Client: The target is a histidine triad nucleotide-binding protein from Bacillota: MDCLFCKIVAGEIPSKIVYEDDLILGFQDISPVAPFHTLFITKAHYANINELSHQPEELAALFAAIRKYTLHEGLADDGFRVVSNTGLRAQQSVNHVHIHVIGGRDLQWPPG

The starting antibody Fv, numbered sequentially along each chain, is: VH: DVQLKQSGPGLVQPSQSLSITCTVSGFSLTNYAMHWVRQSPGKGLEWLGVIWRNGRTTYNAAFISRLTISKDNSKSQVFFKMNSLQANDTGIYYCGRMFGIRGLDYWGQGTSVTVSS VL: DIQMTQTTSSLSASLGDRVTISCRASQDIYNDLNWYQQKPDGTVKLLIYYAKYLESGVPSRFSGSGSGTDYSLTISNLEQEDIATYFCQQDLEYPLTFGGGTKLEIK

The predicted pose of the binder on its target:
């Protein structure tokens, strides 16, 4: 598989893992934009959230992982933002679905 | 080599304050939340509170009026202070580290506290 | 608050036995359940997290199972070092809460 995130799941590329279960991997973004900037991905390869939407168990697992992580990092009380970029105009750079979890500072509106 | 070492007195007079220091090694307090749990004969294990990586705290509502948790990241120390101790506060007090979904993966050795009534 | 119940407070078994310790939550906790071992000297170790994952360094004779409100810790091939009190704990929400413990003794 030529997917960067599939290689991270396989352990072929190192990452700072902060969450893992049977379906989901969470790891620190290498270029963080906030004190907390974590990527949550399905271990199985799907290109984006639209493709993932056909997989209800994995979709639910992804957000359950984010819930558990944000609860135990104190972000649920502090506040956080989730971002999923789909397609070139949204600046998706890796074609493996991932959710950015961003927090630990005041976040601005609008997002883009 | 993760270690959590607790210090503090084991004997406390009624209405006095309890202070325990949890000194950690093998990890940074800026990367992990630190929790406090006690064990008493009457109520078993009770979660008391947490100090988050960024220094914010969350307390069990039953203890919030008399409990203070703080830390010094540079000294690798977490401080537990509970005021107005009574006989039913007798028990063993633990600090514990939490990482992600793993629960409390490392515990201190415990501090036995006796409050004579 | 979520109440955690271990109805068996004490259990005796022989070396080599298979032992199952039960834990019930007052509501669905979606596998947010940990198991701890407290040795007689008071030391506490995490055994199982997220209902079924074995913590590093824990012998494979320990396993966790269950879902919803009903969870179990199983010890196969019981050994002398397994004399301890075992606690379940939910981390679905704060305050974190623990079961009353099950003390395991070997005949």
């Amino acid at each position: 598989m030529d997917c960067l995130f599939c290689k991270i799941v396989a352990g072929e590329i190192p990452s700072k893992i902060v969450y893992e279960d049977d379906l989901i991997l969470g790891f620190q973004d290498i270029s963080p934009v906030a004190p907390f900037h974590t990527l949550f991905i399905t271990k199985a390869h799907y290109a984006n959230i639209n493709e993932l939407s056909h997989q209800p168990e994995e979709l639910a697992a992804l957000f359950a992982a984010i819930r558990k992580y944000t609860l135990h990092e104190g972000l649920a009380d502090d506040g956080f933002r989730v971002v999923s970029n789909t397609g070139l105009r949204a600046q998706q750079s890796v074609n493996h679905v991932h959710i950015h979890v961003i927090g630990g500072r005041d976040l601005q509106w609008p997002p883009g | 080599d993760v270690q959590l070492k607790q210090s503090g007195p084991g004997l406390v007079q009624p209405s006095q304050s309890l202070s325990i220091t949890c000194t950690v090694s093998g990890f940074s307090l800026t990367n992990y939340a630190m929790h406090w749990v006690r064990q008493s004969p009457g109520k078993g294990l009770e979660w008391l509170g947490v100090i988050w990586r960024n220094g914010r705290t969350t307390y069990n509502a039953a203890f919030i009026s008399r409990l203070t948790i703080s830390k010094d990241n540079s000294k690798s120390q977490v401080f537990f202070k509970m005021n107005s101790l009574q006989a039913n506060d007798t028990g063993i007090y633990y600090c514990g580290r939490m990482f992600g979904i793993r629960g409390l993966d490392y515990w201190g050795q415990g501090t036995s506290v006796t409050v004579s009534s | 608050d979520i109440q955690m119940t271990q109805t068996t407070s004490s259990l005796s078994a022989s070396l080599g036995d298979r032992v199952t310790i039960s834990c019930r939550a007052s509501q669905d906790i979606y596998n947010d359940l940990n198991w701890y071992q407290q040795k007689p000297d008071g030391t506490v170790k995490l055994l199982i997290y997220y209902a079924k994952y074995l913590e590093s360094g824990v012998p494979s004779r320990f396993s966790g199972s269950g879902s919803g409100t009903d969870y179990s810790l199983t010890i196969s091939n019981l050994e002398q070092e397994d004399i301890a009190t075992y606690f379940c704990q939910q981390d679905l929400e704060y305050p974190l809460t623990f079961g009353g413990g099950t003390k395991l003794e070997i005949k």

Consultant: All structures and binding outcomes here are computed, not measured.

Client: Heavy W52 in CDR-H2 rests against target H72, E73 and G74. Is the hold any different with W52F?

Consultant: Yes, it is predicted to loosen. No reliable pose emerges, but the smaller ring may cover this helix end less well.

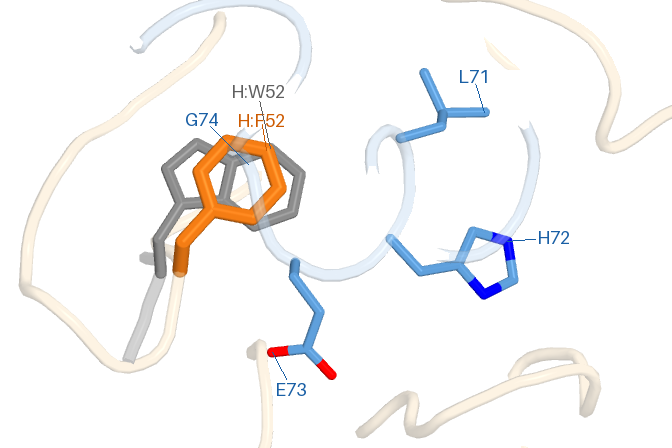
Heavy W52F near target H72, E73 and G74, with the old side chain gray, the new orange and target residues blue. The close-ups each come from a single predicted structure, whose polar contacts are dashed; the text counts only contacts that most of the models share.

Client: Heavy R53 touches target F36 and salt-bridges E73, heavy N54 grazes target D78, and light K52 pairs with target D22. Is heavy R53K + heavy N54V + light K52G an upgrade?

Consultant: No, a predicted downgrade, with an uncertain pose. Salt bridges may suffer, but no single replacement can be blamed.

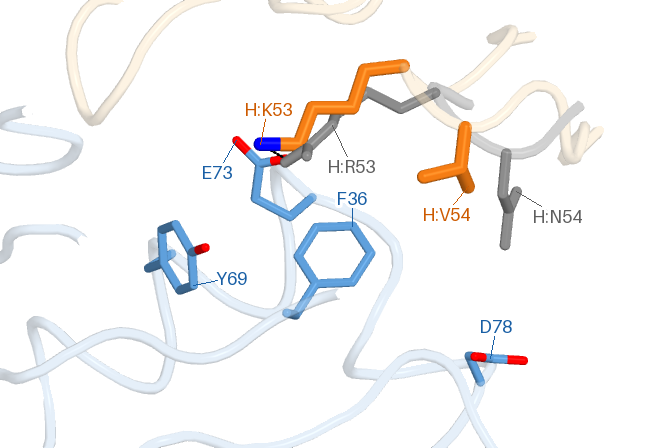
Heavy R53K + N54V with target F36, E73 and D78.

Client: Would heavy R53H alone, at that contact with target F36 and E73, beat the parent?

Consultant: Probably not; it should fall far short. The placement is unreliable, but a short, mostly neutral histidine is unlikely to preserve the salt bridge.

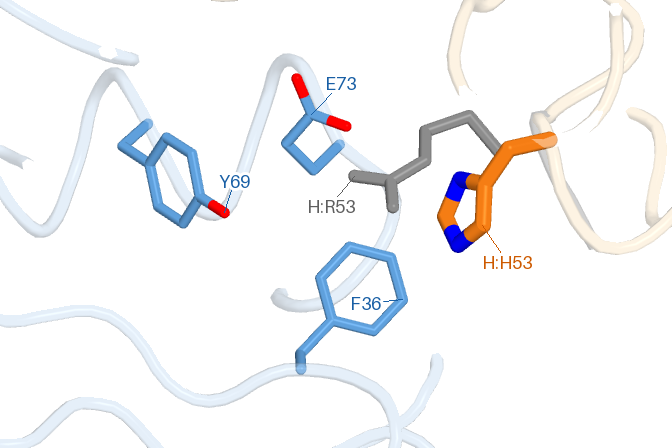
Heavy R53H with target F36, Y69 and E73.

Client: Heavy T58 only brushes target D77. Tighter or looser after T58H?

Consultant: Looser, by prediction, with no dependable pose. That faint contact does not explain the loss.

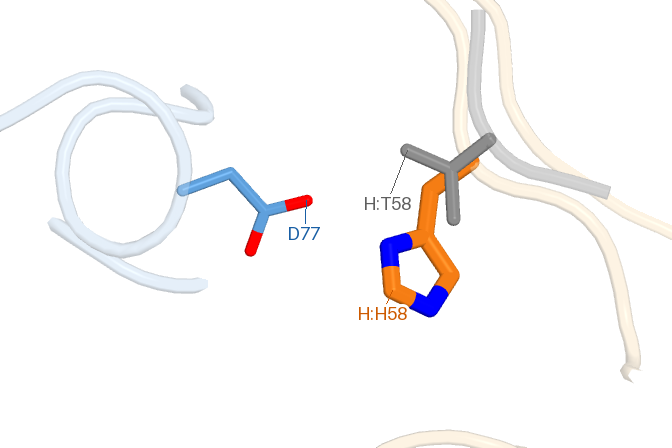
Heavy T58H beside target D77.

Client: Light Y94 in CDR-L3 lies against target L71 and H72, hydrogen-bonding to the latter. Does Y94T change the hold?

Consultant: Yes, the predicted hold is much weaker. The pose is unresolved, though threonine presumably cannot replace the ring's broad surface.

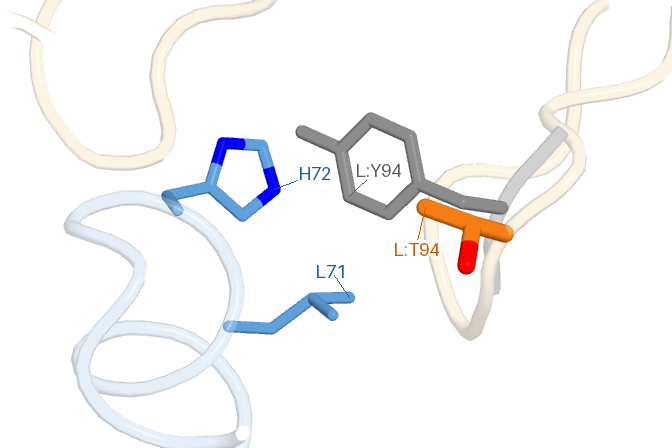
Light Y94T with target L71 and H72.

Client: Light D32 in CDR-L1 salt-bridges target R67 and K68. Is D32W an upgrade?

Consultant: No, a large predicted downgrade, without a trustworthy pose. Tryptophan removes the negative charge facing these basic residues and may crowd them.

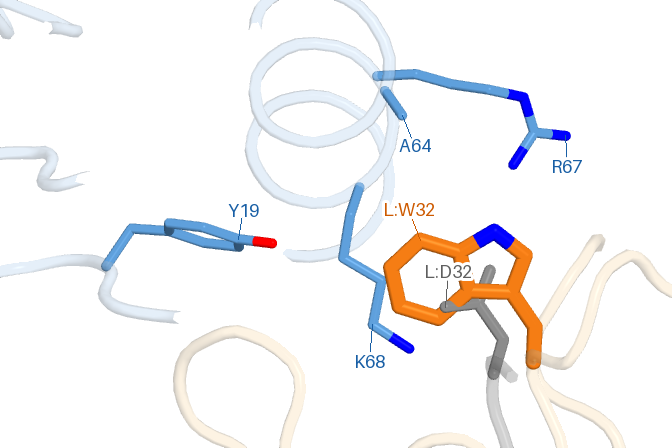
Light D32W near target R67 and K68.

Client: Heavy G100 in CDR-H3 skims target V18, H72 and E73. Would G100V beat the parent?

Consultant: Most likely, by a wide margin, so it becomes the parent. Valine nestles against target K68, Y69, H72 and E73, apparently filling space glycine leaves empty. That seems to outweigh lost packing of light D32 on target K68 and light Y50 on target D21.

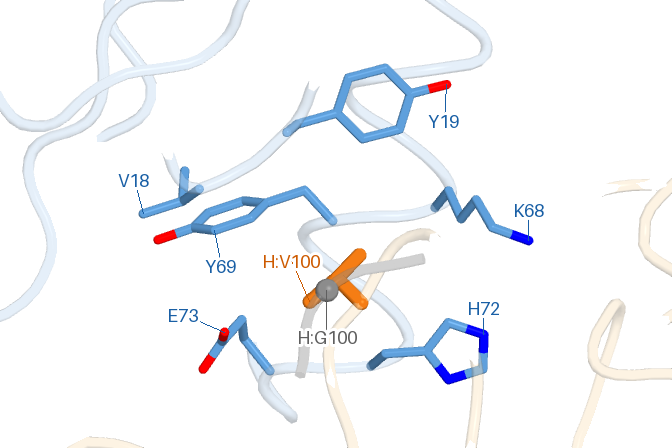
Heavy G100V among target K68, Y69, H72 and E73.

Client: Light L96 barely reaches target H72. Tighter or looser after L96G?

Consultant: Looser, in the prediction. Glycine makes no lasting target contact, and leucine may help brace the neighboring loops.

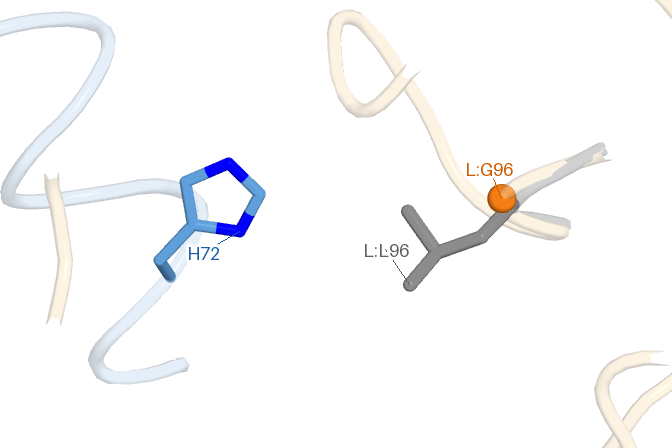
Light L96G near target H72.

Client: Heavy F99 grazes target I17 and V18, light Y94 covers target L71 and H72, and light L96 brushes that histidine. Does heavy F99Y + light Y94S + light L96Y alter the hold?

Consultant: Yes, it is expected to weaken greatly, and no convincing pose appears. Losing the ring at light 94 is a suspect, given Y94T, but the effects cannot be separated.

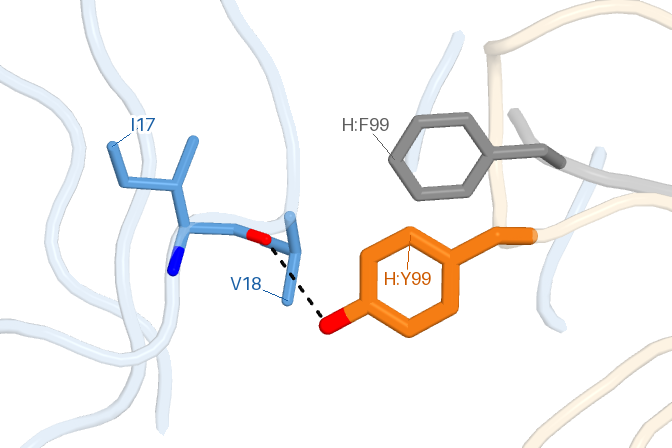
Heavy F99Y beside target I17 and V18.

Client: Heavy W52 sits on target H72 through G74, light L92 touches target R67 and bonds to it through the backbone, and light Y94 meets target L71 and H72. Is heavy W52F + light L92Y + light Y94F an upgrade?

Consultant: Yes, a predicted upgrade, and the new parent. All three keep their contacts, except the hydrogen bond from light 94. Heavy R53 gains packing on target E73, while heavy N54 reaches target F36 and bonds to the E73 backbone. Heavy M98 and V100 lose target H72, and the valine also leaves K68. A better seating of CDR-H2 may help, but no replacement earns individual credit, and W52F alone fares worse in the starting design.

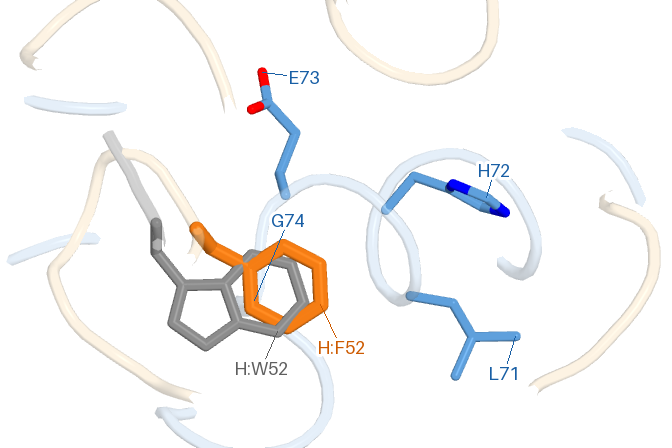
Heavy W52F with target L71, H72, E73 and G74.

Client: Light D91 presses on target H72 and makes a backbone hydrogen bond to it. Would D91S beat the parent?

Consultant: Probably not; it should fall short. The bond survives but the packing goes, as do contacts of heavy I101 with target H72, heavy R56 with target D77, and light Y50 with target D21. Serine may be too small to support this region.

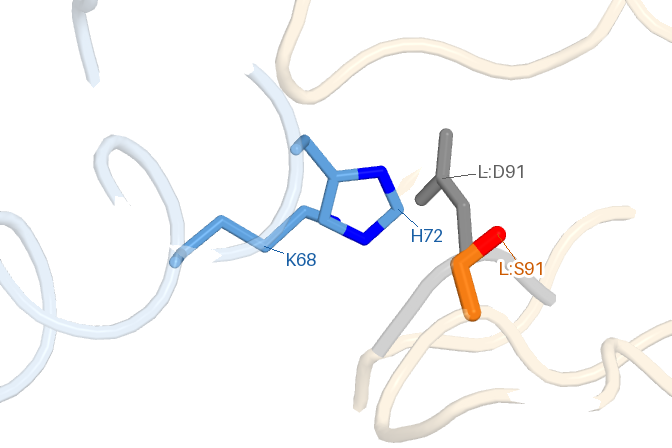
Light D91S with target K68 and H72.

Client: Heavy F52 now covers target H72, E73 and G74. Tighter or looser after F52Q?

Consultant: Predicted looser. Glutamine bonds to the target H72 backbone and touches E73, but leaves G74. Despite gains elsewhere, including a salt bridge from light D91 to target K68, a flat ring seems to suit this surface better.

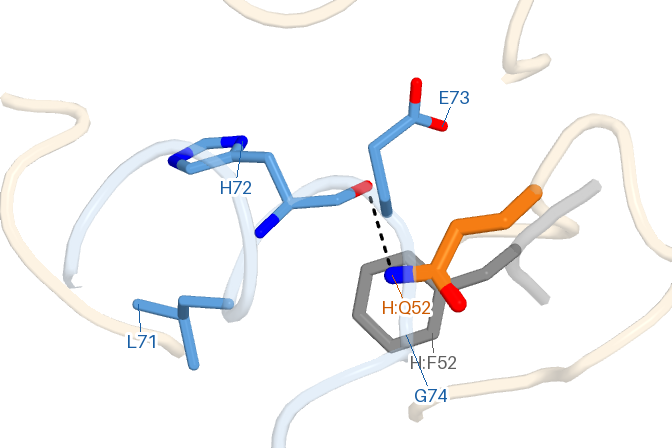
Heavy F52Q with target H72, E73 and G74.

Client: Heavy R102 lightly touches target I17, V18 and Y19. Does R102K change the hold?

Consultant: Not really; the prediction is about the same, so the parent stays. Lysine finds no stable contact, and gains and losses around target K68, H72, E73 and D77 may cancel.

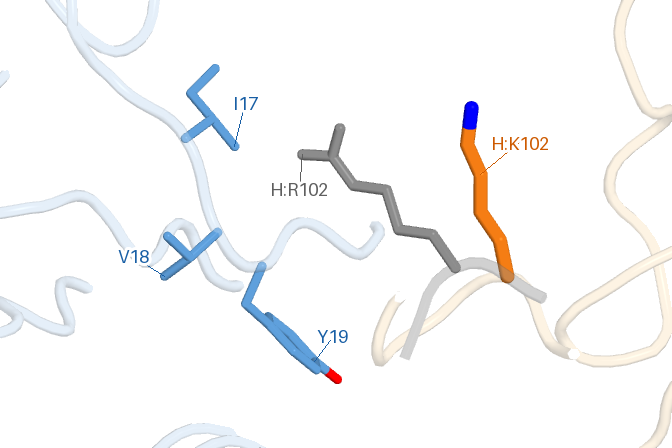
Heavy R102K near target I17, V18 and Y19.

Client: Light E93 just grazes target R67. Is E93Q an upgrade?

Consultant: No, a predicted sideways move, and it is not kept. Glutamine grazes R67 too, suggesting the charge adds little. Heavy R56 loses its salt bridge to target D77 without evident cost.

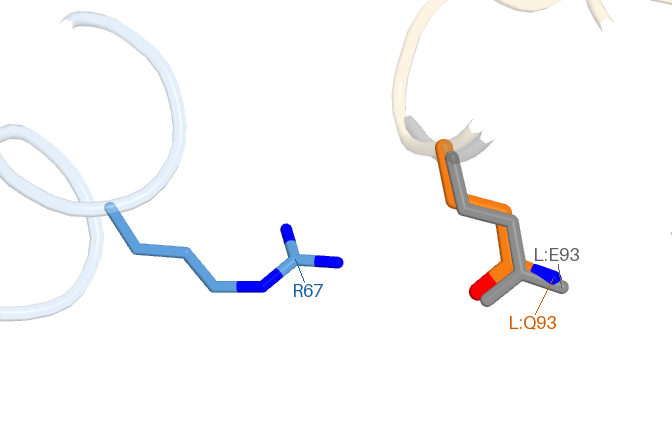
Light E93Q beside target R67.

Client: Light Y30 in CDR-L1 hardly touches target K68. Would Y30D beat the parent?

Consultant: Most likely, yes, and it is carried forward. Aspartate sits against K68, adding a salt bridge and a backbone hydrogen bond. Matching the lysine's charge plausibly explains the gain, although heavy R56 again loses its bridge to target D77.

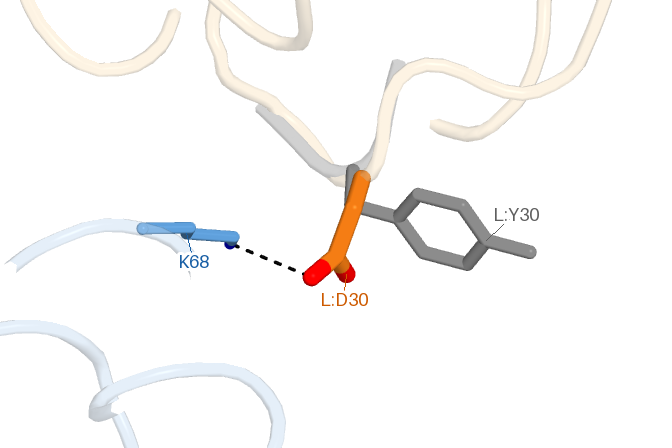
Light Y30D with target K68.

Client: Light Y50 in CDR-L2 leans on target D21. Tighter or looser after Y50I?

Consultant: Neither, by prediction, so tyrosine stays. Isoleucine only brushes target E20, while heavy R56 regains its bridge to target D77. The ring appears dispensable.

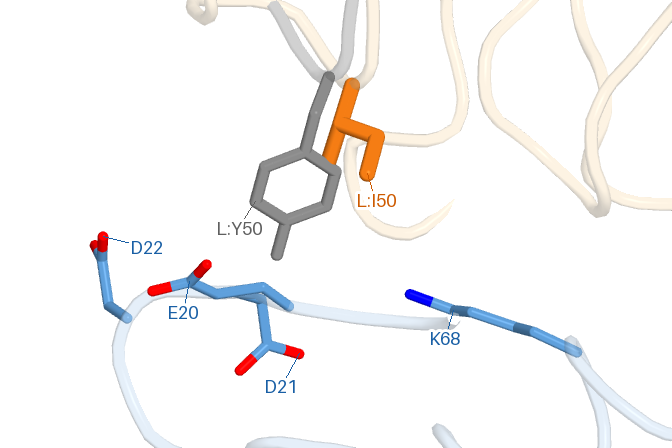
Light Y50I near target E20, D21 and D22.

Client: Which design is best overall?

Consultant: The one with heavy W52F + heavy G100V + light Y30D + light L92Y + light Y94F. Its modelled interface is confident, and its predicted binding is far better than the start's.

Its sequence is: VH: DVQLKQSGPGLVQPSQSLSITCTVSGFSLTNYAMHWVRQSPGKGLEWLGVIFRNGRTTYNAAFISRLTISKDNSKSQVFFKMNSLQANDTGIYYCGRMFVIRGLDYWGQGTSVTVSS VL: DIQMTQTTSSLSASLGDRVTISCRASQDIDNDLNWYQQKPDGTVKLLIYYAKYLESGVPSRFSGSGSGTDYSLTISNLEQEDIATYFCQQDYEFPLTFGGGTKLEIK

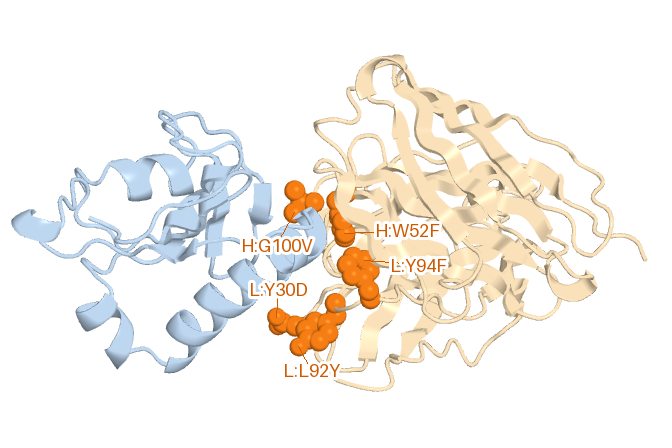
The final complex, with the target pale blue, the binder pale orange and side chains differing from the start as orange spheres.

Client: What does this target want from a binder?

Consultant: The predictions favor close coverage of the target's helix and its end, from R67 to G74. That means a compact hydrophobic valine at heavy 100 against target Y69 and E73, with aromatic rings at heavy 52 and light 94 around target H72. The phenylalanines there are supported only in combination with light Y92.

They also favor matched charges: aspartates at light 30 and 32 facing target K68, and arginine at heavy 53 facing target E73. Heavy R56 and light K52 pair with target D78 and D22, though neither is tested alone.

They argue against small polar residues at light 91 or 94, tryptophan at light 32, glycine at light 96, glutamine at heavy 52, and histidine at heavy 53 or 58. Heavy 102 and light 50 and 93 tolerate the replacements tried, with no predicted gain.